The target is a PF01934 family protein from Leptospira.

Target sequence: MQRDFGAYLQDIVDSINEIEKFTAGINSKSIFLNNIEKKRAVERDIEIIGEAVKKLPDSIRSLHPEIEWKKIAGIRDILAHGYFSIDDDIIWDIVKNRLASLKEACSDLLKHPDY

Starting binder sequence: MEKEIENMTKEELVEFVKEFLENNPALADWVKDYGMNEQEIIYRAAKGYLKQRGFSEEDLKELKEAYEKYKNLPEEEVAEKMLKALRKIIRRRQ

Predicted structure:
């Protein structure tokens, strides 16, 4: 009857795992931003995350109110409009500060699909 | 009709930034969360314009220095300083 939201949650987790691989050992914003191939790959994964978050109902998102779901869902629009230096800060902030908690929340939701 | 940033007046750049945020509420939410004022957004629009055209962080040092010096001025004056620095950087490559 309803769509299985586990697929969207798994897409988020898989995309976060890819970003973690691309950024492994990178702790400098300047180094990250100057590696164009990795930056573009990370941007694609962040867009996938944003689109998957859009598919999650409020009933699921409300189980983890610590996550800024609306901001993450809107990231594709930001990246599509070419806000280069603003986009760069948002991308770096997501990579450094937001992926761990998002992954934990999505992993928790995958373990307890009744929620 | 969109105008390239290097060809804008300071008034046009200020209005461009305001209109851009009004039309992009997800971006406006991020800007608000970071505590960015309009002066910083004007700087970042100029910086983004140059980065799109292949200028490196080293090329942009003059823009950053001008911003740090003038960032507390009213937005139109900051826009003027950013446009002046941006045009100098572009002319230097040519």
């Amino acid at each position: 009857m309803q769509r299985d939201f586990g697929a969207y949650l798994q897409d988020i987790v898989d995309s976060i795992n890819e970003i973690e691989k691309f950024t492994a050992g990178i702790n400098s914003k300047s180094i990250f931003l100057n590696n164009i191939e990795k930056k573009r790959a990370v941007e694609r994964d962040i867009e996938i995350i944003g689109e998957a978050v859009k598919k999650l109902p409020d009933s699921i998102r409300s189980l983890h109110p610590e996550i800024e779901w609306k901001k993450i869902a809107g990231i594709r629009d930001i990246l599509a409009h070419g806000y280069f230096s603003i986009d760069d800060d948002i991308i770096w902030d997501i990579v450094k500060n937001r992926l761990a908690s998002l992954k934990e929340a999505c992993s928790d939701l995958l373990k307890h699909p009744d929620y | 009709m969109e105008k390239e940033i290097e060809n804008m007046t300071k008034e046009e750049l200020v209005e461009f930034v305001k209109e851009f945020l009004e039309n992009n509420p997800a971006l406006a939410d991020w800007v608000k969360d970071y505590g960015m004022n309009e002066q910083e957004i004007i700087y970042r629009a100029a910086k983004g314009y140059l980065k799109q055209r292949g200028f490196s962080e080293e090329d942009l040092k003059e823009l950053k220095e001008a911003y740090e010096k003038y960032k507390n001025l009213p937005e139109e004056e900051v826009a003027e300083k950013m446009l002046k620095a941006l045009r100098k950087i572009i002319r230097r490559r040519q």

All structures and binding outcomes here are computed predictions, and none has been measured in an experiment.

The first mutant carries R44Q, and it is predicted to bind about as tightly as the starting design. On helix 3 of the binder, Arg44 makes a backbone hydrogen bond to the target's Ser85, rests against Ile86 and forms a salt bridge with Asp89. Neutral glutamine offers only a hydrogen bond to Ser85. The salt bridge seems dispensable in this setting, and the starting design remains the current lead.

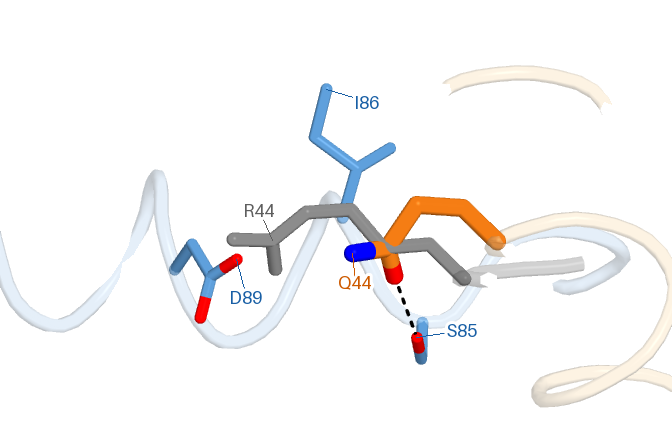
R44Q beside the target's Ser85, Ile86 and Asp89, with the old side chain in gray, the new one in orange and target residues in blue. Each close-up shows one of several predicted models, with close polar atoms joined by dashes; the text goes by what most predictions agree on, which may be fewer bonds.

The model suggests that Y34K leaves affinity about where it was. Tyr34, on binder helix 2, lies against the target's Ile90 and Asp93 and hydrogen bonds to the latter. Lysine exchanges these contacts for a salt bridge with Asp93, so the new charge pair may roughly make up for the lost ring. The substitution is not kept.

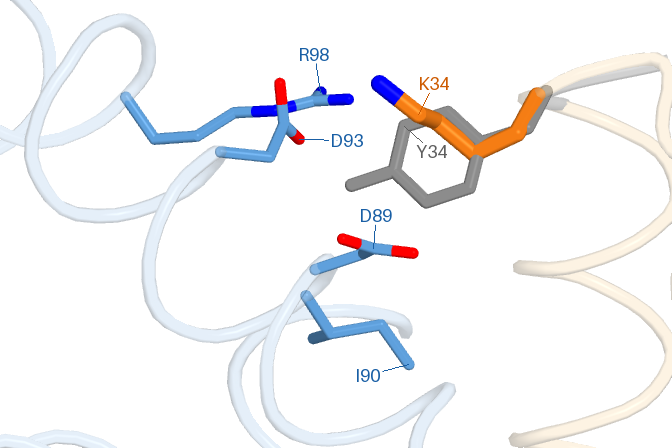
Y34K with the target's Asp89, Ile90, Asp93 and Arg98.

The mutant combining L27P, M36A and Q52D shows poorer predicted binding and is set aside. In the current lead, Leu27 on helix 2 nestles among the target's Ile78, Tyr83 and Ile86. The binder's Met36, in a loop, only grazes target Asp89, and Gln52 on helix 3 has no consistent partner. The mutant cannot be placed reliably on the target, so its contacts are unknown. Proline is a plausible culprit, since it removes a hydrophobic anchor and tends to disrupt helices, but its effect cannot be separated from the other two.

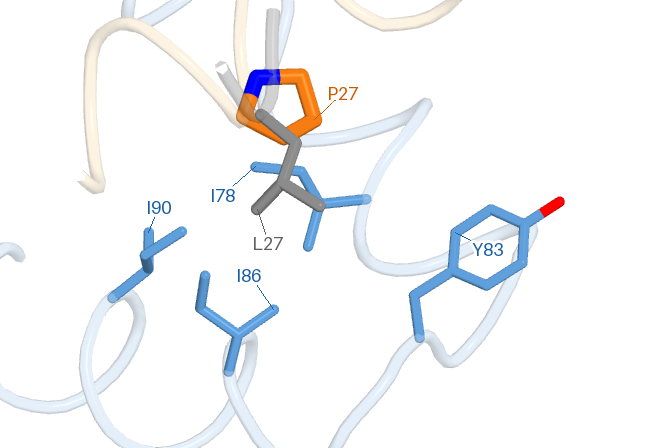
The site of L27P, with the target's Ile78, Tyr83, Ile86 and Ile90.

Making N24H, I41L and K47L together brings a gain in predicted affinity. The binder's loop residue Asn24 touches and hydrogen bonds to target Tyr83, whereas His24 finds no stable partner here. On helix 3, Ile41 rests on target Ile86, while Leu41 just brushes Phe84. Leu47 lies against target Ser85 as the lysine did, and the binder's Lys51 picks up a hydrogen bond to that serine. That bond may help, but the contacts do not clearly explain the gain or single out one substitution. All three go forward in the new lead.

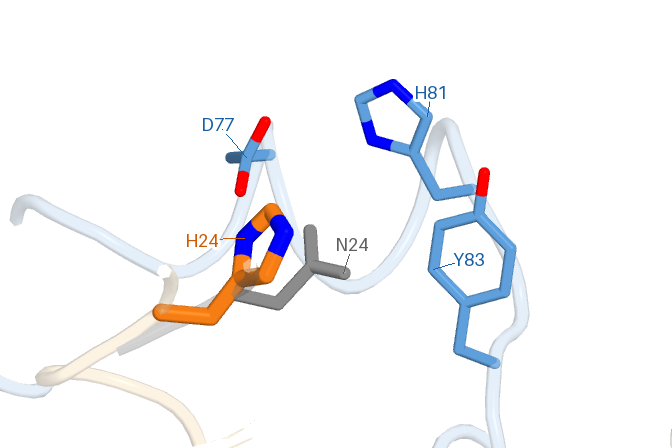
N24H near the target's Asp77, His81 and Tyr83.

With Q52A in place, modelled binding appears unaffected. In the current lead, Gln52 on helix 3 skims the target's His81, Gly82 and Tyr83, and alanine makes no lasting contact at all. Such glancing contacts probably contribute little. The current lead keeps its glutamine.

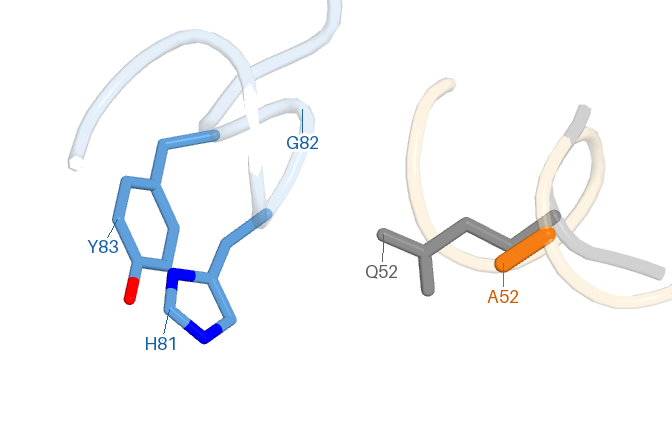
Q52A alongside the target's His81, Gly82 and Tyr83.

Next come F20M, V31I and Y34E, and the resulting mutant is predicted to bind more loosely than the current lead. On binder helix 1, Met20 contacts the target's Tyr83 and Phe84 just as Phe20 does. On helix 2, Ile31 settles against target Ile86, which Val31 hardly reaches, and the binder's His24 also gains contact with target His81.

The sharper change is at binder position 34. Tyrosine covers the target's Ile86, Ile90 and Asp93 and hydrogen bonds to the aspartate, while glutamate gives all that up and puts a negative charge near Asp93. Repulsion would fit the earlier tolerance of lysine here, though Y34E is not tested alone. None of the three is kept.

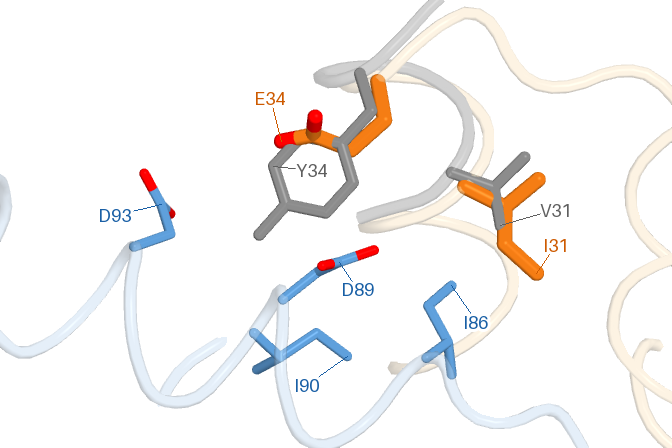
Y34E and V31I with the target's Ile86, Asp89, Ile90 and Asp93.

According to the model, A45V leaves affinity essentially as before. Alanine and valine at this helix 3 position both touch the target's Phe84, and in the mutant the binder's Leu41 also closes in on that ring. There appears to be room for a larger hydrophobic side chain but no clear reward for it, and Ala45 stays.

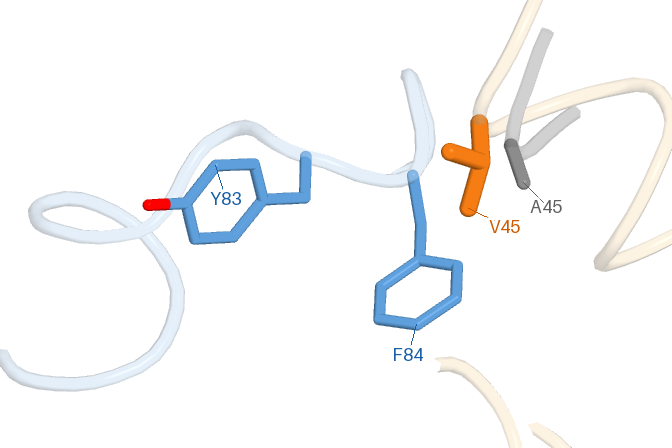
A45V next to the target's Tyr83 and Phe84.

The A26V mutant shows better predicted binding. Ala26, on binder helix 2, sits against the target's Gly74, while valine leans on Lys71 in the same target helix. Elsewhere, Leu21 on binder helix 1 comes into contact with target Phe84. A small branched side chain may fit well against the hydrocarbon stem of the lysine, and the added packing on Phe84 may contribute too. This mutant becomes the current lead.

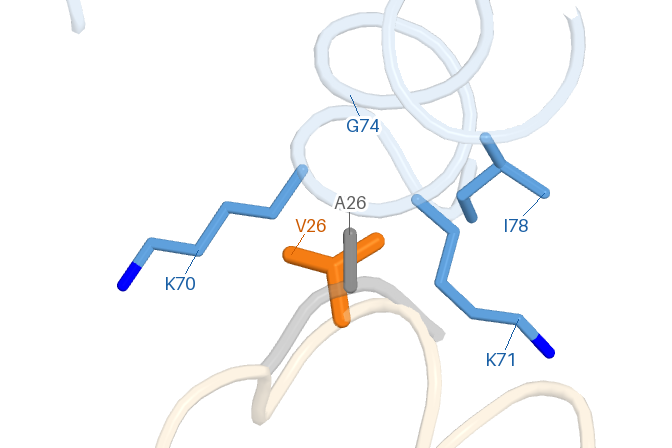
A26V with the target's Lys70, Lys71, Gly74 and Ile78.

Combining L21F, V26L and R44K leads to a large loss of predicted affinity. The binder's Phe21 keeps the contact with target Phe84 and adds Ile86. Leu26 gives up the packing on target Lys71 and only skims Lys70 and Ile78. Lys44 preserves the salt bridge to target Asp89, but trades arginine's contact with Phe84 and its hydrogen bond to the Ser85 backbone for a contact with Ile86.

Unchanged binder residues are affected as well: Leu27 loses target Phe84, and Tyr34 loses Ile86 and Ile90. The extra bulk at positions 21 and 26 may unseat helix 2, although any of the three substitutions could be responsible. The current lead stands.

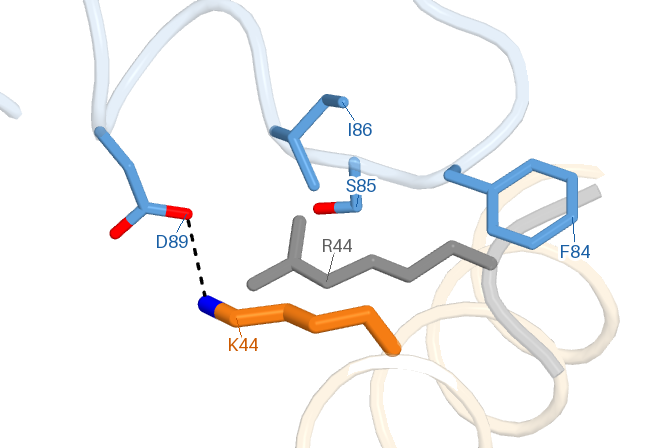
R44K beside the target's Phe84, Ser85, Ile86 and Asp89.

In the presence of D29E, computed binding looks much the same. Both aspartate and glutamate at this helix 2 position lie against the target's Lys71. The charge and the partner are unchanged, which probably explains why the extra methylene matters so little. Asp29 is retained.

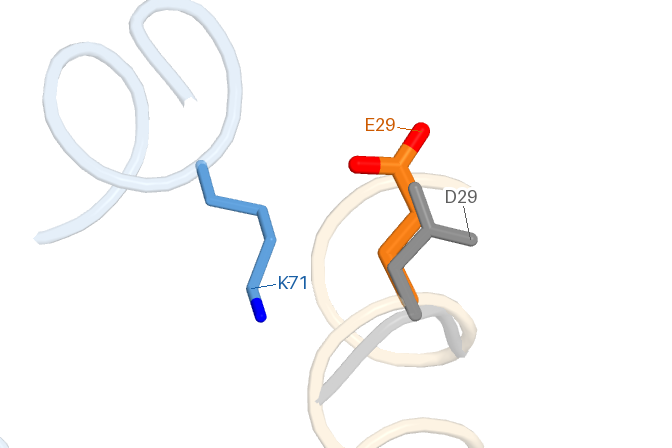
D29E and the target's Lys71.

The substitution now under evaluation is A45F, and the mutant is expected to bind about as tightly as the current lead. Like alanine, the phenylalanine on helix 3 contacts target Phe84. Farther away, the binder's Trp30 gains a hydrogen bond to the backbone of target Lys71 and a contact with Ile78. On the other hand, the binder's Tyr34 and Met36 both lose target Ile86, and its Asp33 ends up near the like-charged target Asp93. These shifts may cancel out, and the current lead keeps its alanine.

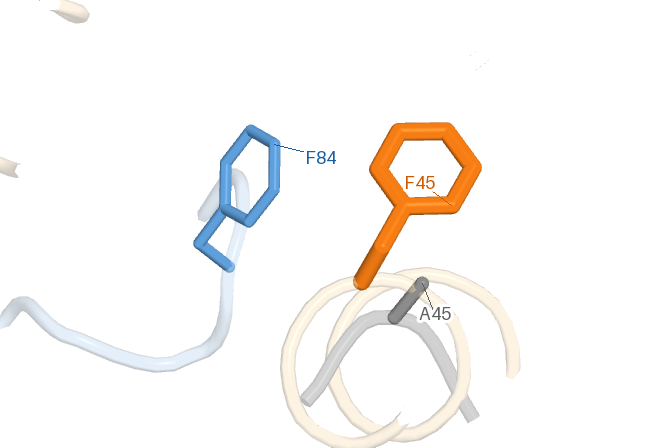
A45F next to the target's Phe84.

The model suggests that F20V leaves affinity far higher than before. Valine on helix 1 still touches the target's Tyr83 and Phe84, despite being much smaller than phenylalanine. Around it, the binder's Phe16 reaches target Tyr83, and Trp30 swaps a contact with target Ile75 for one with Ile78. The binder's Asp33 loses its salt bridge to target Arg98, and Tyr34 loses contact with target Asp89.

One reading is that a compact side chain lets the binder settle more comfortably around the two aromatic rings, though the contacts alone do not explain so large a gain. F20V is carried forward into the current lead.

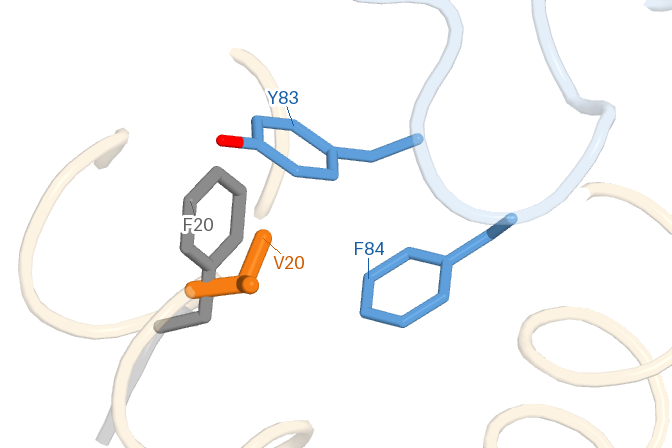
F20V with the target's Tyr83 and Phe84.

The R44S mutant shows weaker predicted binding. In the current lead, Arg44 lies against the target's Phe84, hydrogen bonds to the backbones of Phe84 and Ser85, and pairs with Asp89. Serine hydrogen bonds to Ser85 and the Ile86 backbone, but supplies neither the packing nor the salt bridge, which may be why it falls short.

Among other shifts, the binder's Leu27 loses target Tyr83, Trp30 exchanges target Ile78 for Asp93, and Lys51 leaves target Ser85 for a salt bridge with Asp88. The new polar contacts apparently do not compensate, and Arg44 stays.

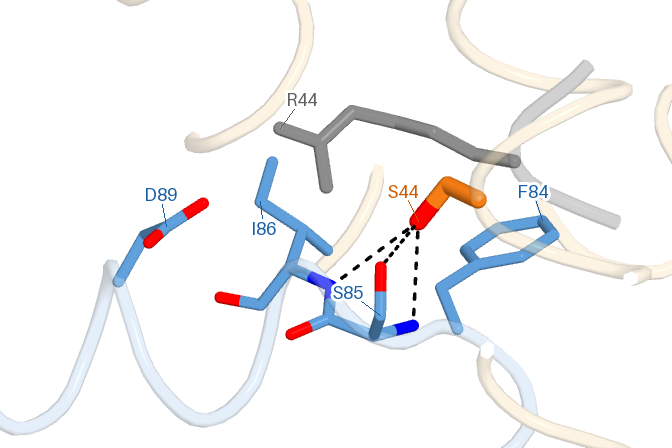
R44S among the target's Phe84, Ser85, Ile86 and Asp89.

At the same position, R44L produces a steep drop in predicted affinity. Leucine rests on target Ser85 and shares a main-chain hydrogen bond with it, but its side chain can neither donate hydrogen bonds nor pair with Asp89, and the Phe84 contact disappears. The binder's Leu27 also loses target Ile86, while Gln52 gains a hydrogen bond to the backbone of target Gly82. A purely hydrophobic side chain seems to suit this polar stretch of backbone even less than serine does, and it is not kept.

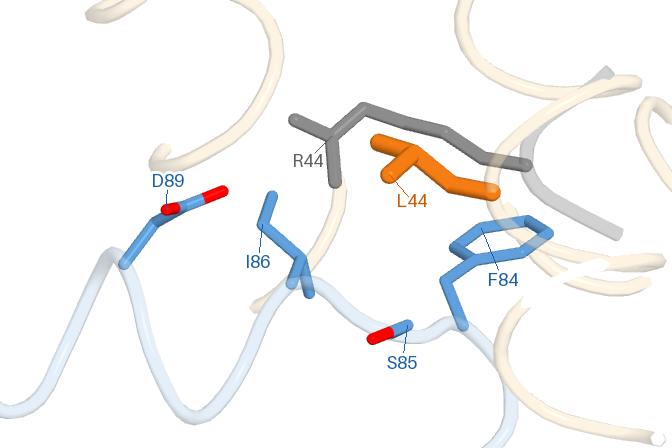
R44L with the target's Phe84, Ser85, Ile86 and Asp89.

With L27W, modelled binding appears greatly diminished. Tryptophan on helix 2 touches the same target residues as leucine: Ile78, Tyr83, Phe84 and Ile86. The differences lie around it. The binder's Leu21 and Leu41 both lose target Phe84, and Arg44 loses its hydrogen bond to that residue's backbone, although Phe16 now reaches Phe84 and Tyr34 touches target Asp89. The large indole probably crowds a pocket that leucine already fills, displacing its neighbors. The current lead keeps Leu27.

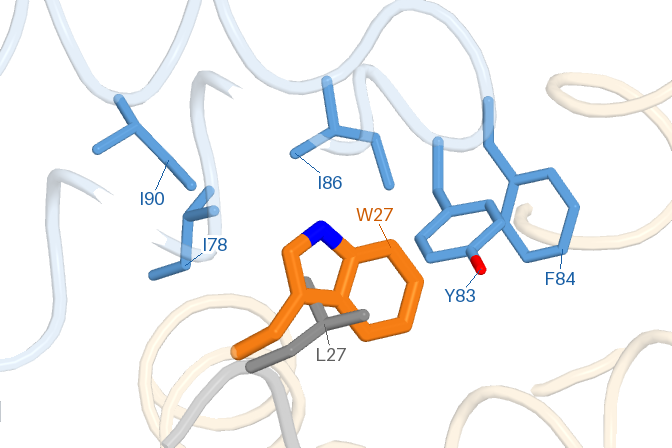
L27W among the target's Ile78, Tyr83, Phe84, Ile86 and Ile90.

The next mutant joins V31A, R44Q and E75P, and it is predicted to bind far more loosely than the current lead. On helix 2, Val31 lightly touches the target's Phe84 and Ile86, and alanine grazes only Ile86. Gln44 keeps contact with target Phe84 and hydrogen bonds to the backbones of Ser85 and Ile86, but loses the Asp89 salt bridge. The binder's Leu27 loses target Tyr83, and Gln52 gains a hydrogen bond to the backbone of target Gly82.

Binder position 75 has no regular target partner before or after, though proline could destabilize helix 5, where it sits. R44Q alone is neutral in the starting design, so the loss may come from the other substitutions, from a greater reliance on arginine in this lead, or both. None is carried forward.

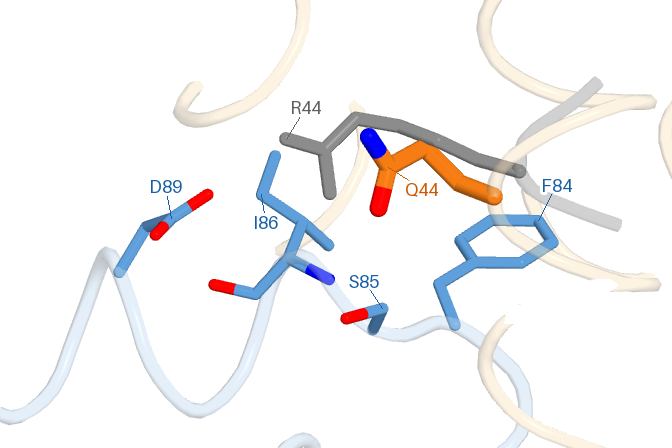
R44Q near the target's Phe84, Ser85, Ile86 and Asp89.

The best design overall carries F20V, N24H, A26V, I41L and K47L. It is predicted to bind far better than the starting design, and its interface is modelled with confidence.

Final binder sequence: MEKEIENMTKEELVEFVKEVLENHPVLADWVKDYGMNEQELIYRAALGYLKQRGFSEEDLKELKEAYEKYKNLPEEEVAEKMLKALRKIIRRRQ

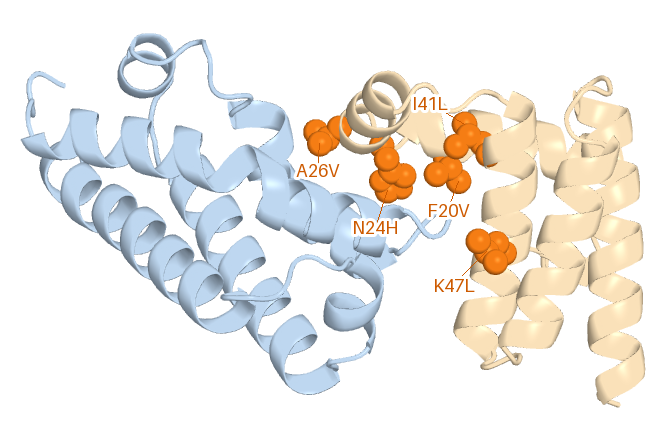
The whole final complex, with the target in pale blue, the binder in pale orange and the side chains that differ from the start as orange spheres.

Against this target, the predictions favor a binder that surrounds Tyr83, Phe84 and the nearby Ile78 and Ile86 with well-fitted hydrophobic side chains. On the binder, that means valine at position 20 and leucine at 27, supported by Phe16, Val17, Leu21 and Leu41. Valine is also preferred to alanine at 26, facing the target's Lys71 and Gly74. The binder's Trp30 and Tyr34 extend the packing over target Ile90, with Tyr34 hydrogen bonding to Asp93. At position 44, the best design favors arginine, which can pack against target Phe84, hydrogen bond to the loop backbone and pair with Asp89 all at once.

Binder positions 29, 45 and 52 accept the single substitutions tried with little predicted effect. The clearest things to avoid are large aromatic rings at 20 and 27, and serine or leucine at 44. Less certainly, because they appear only in combined mutants, the predictions also disfavor extra bulk at 21 and 26, prolines in the binder's helices, and a negative charge at 34 facing the target's Asp93.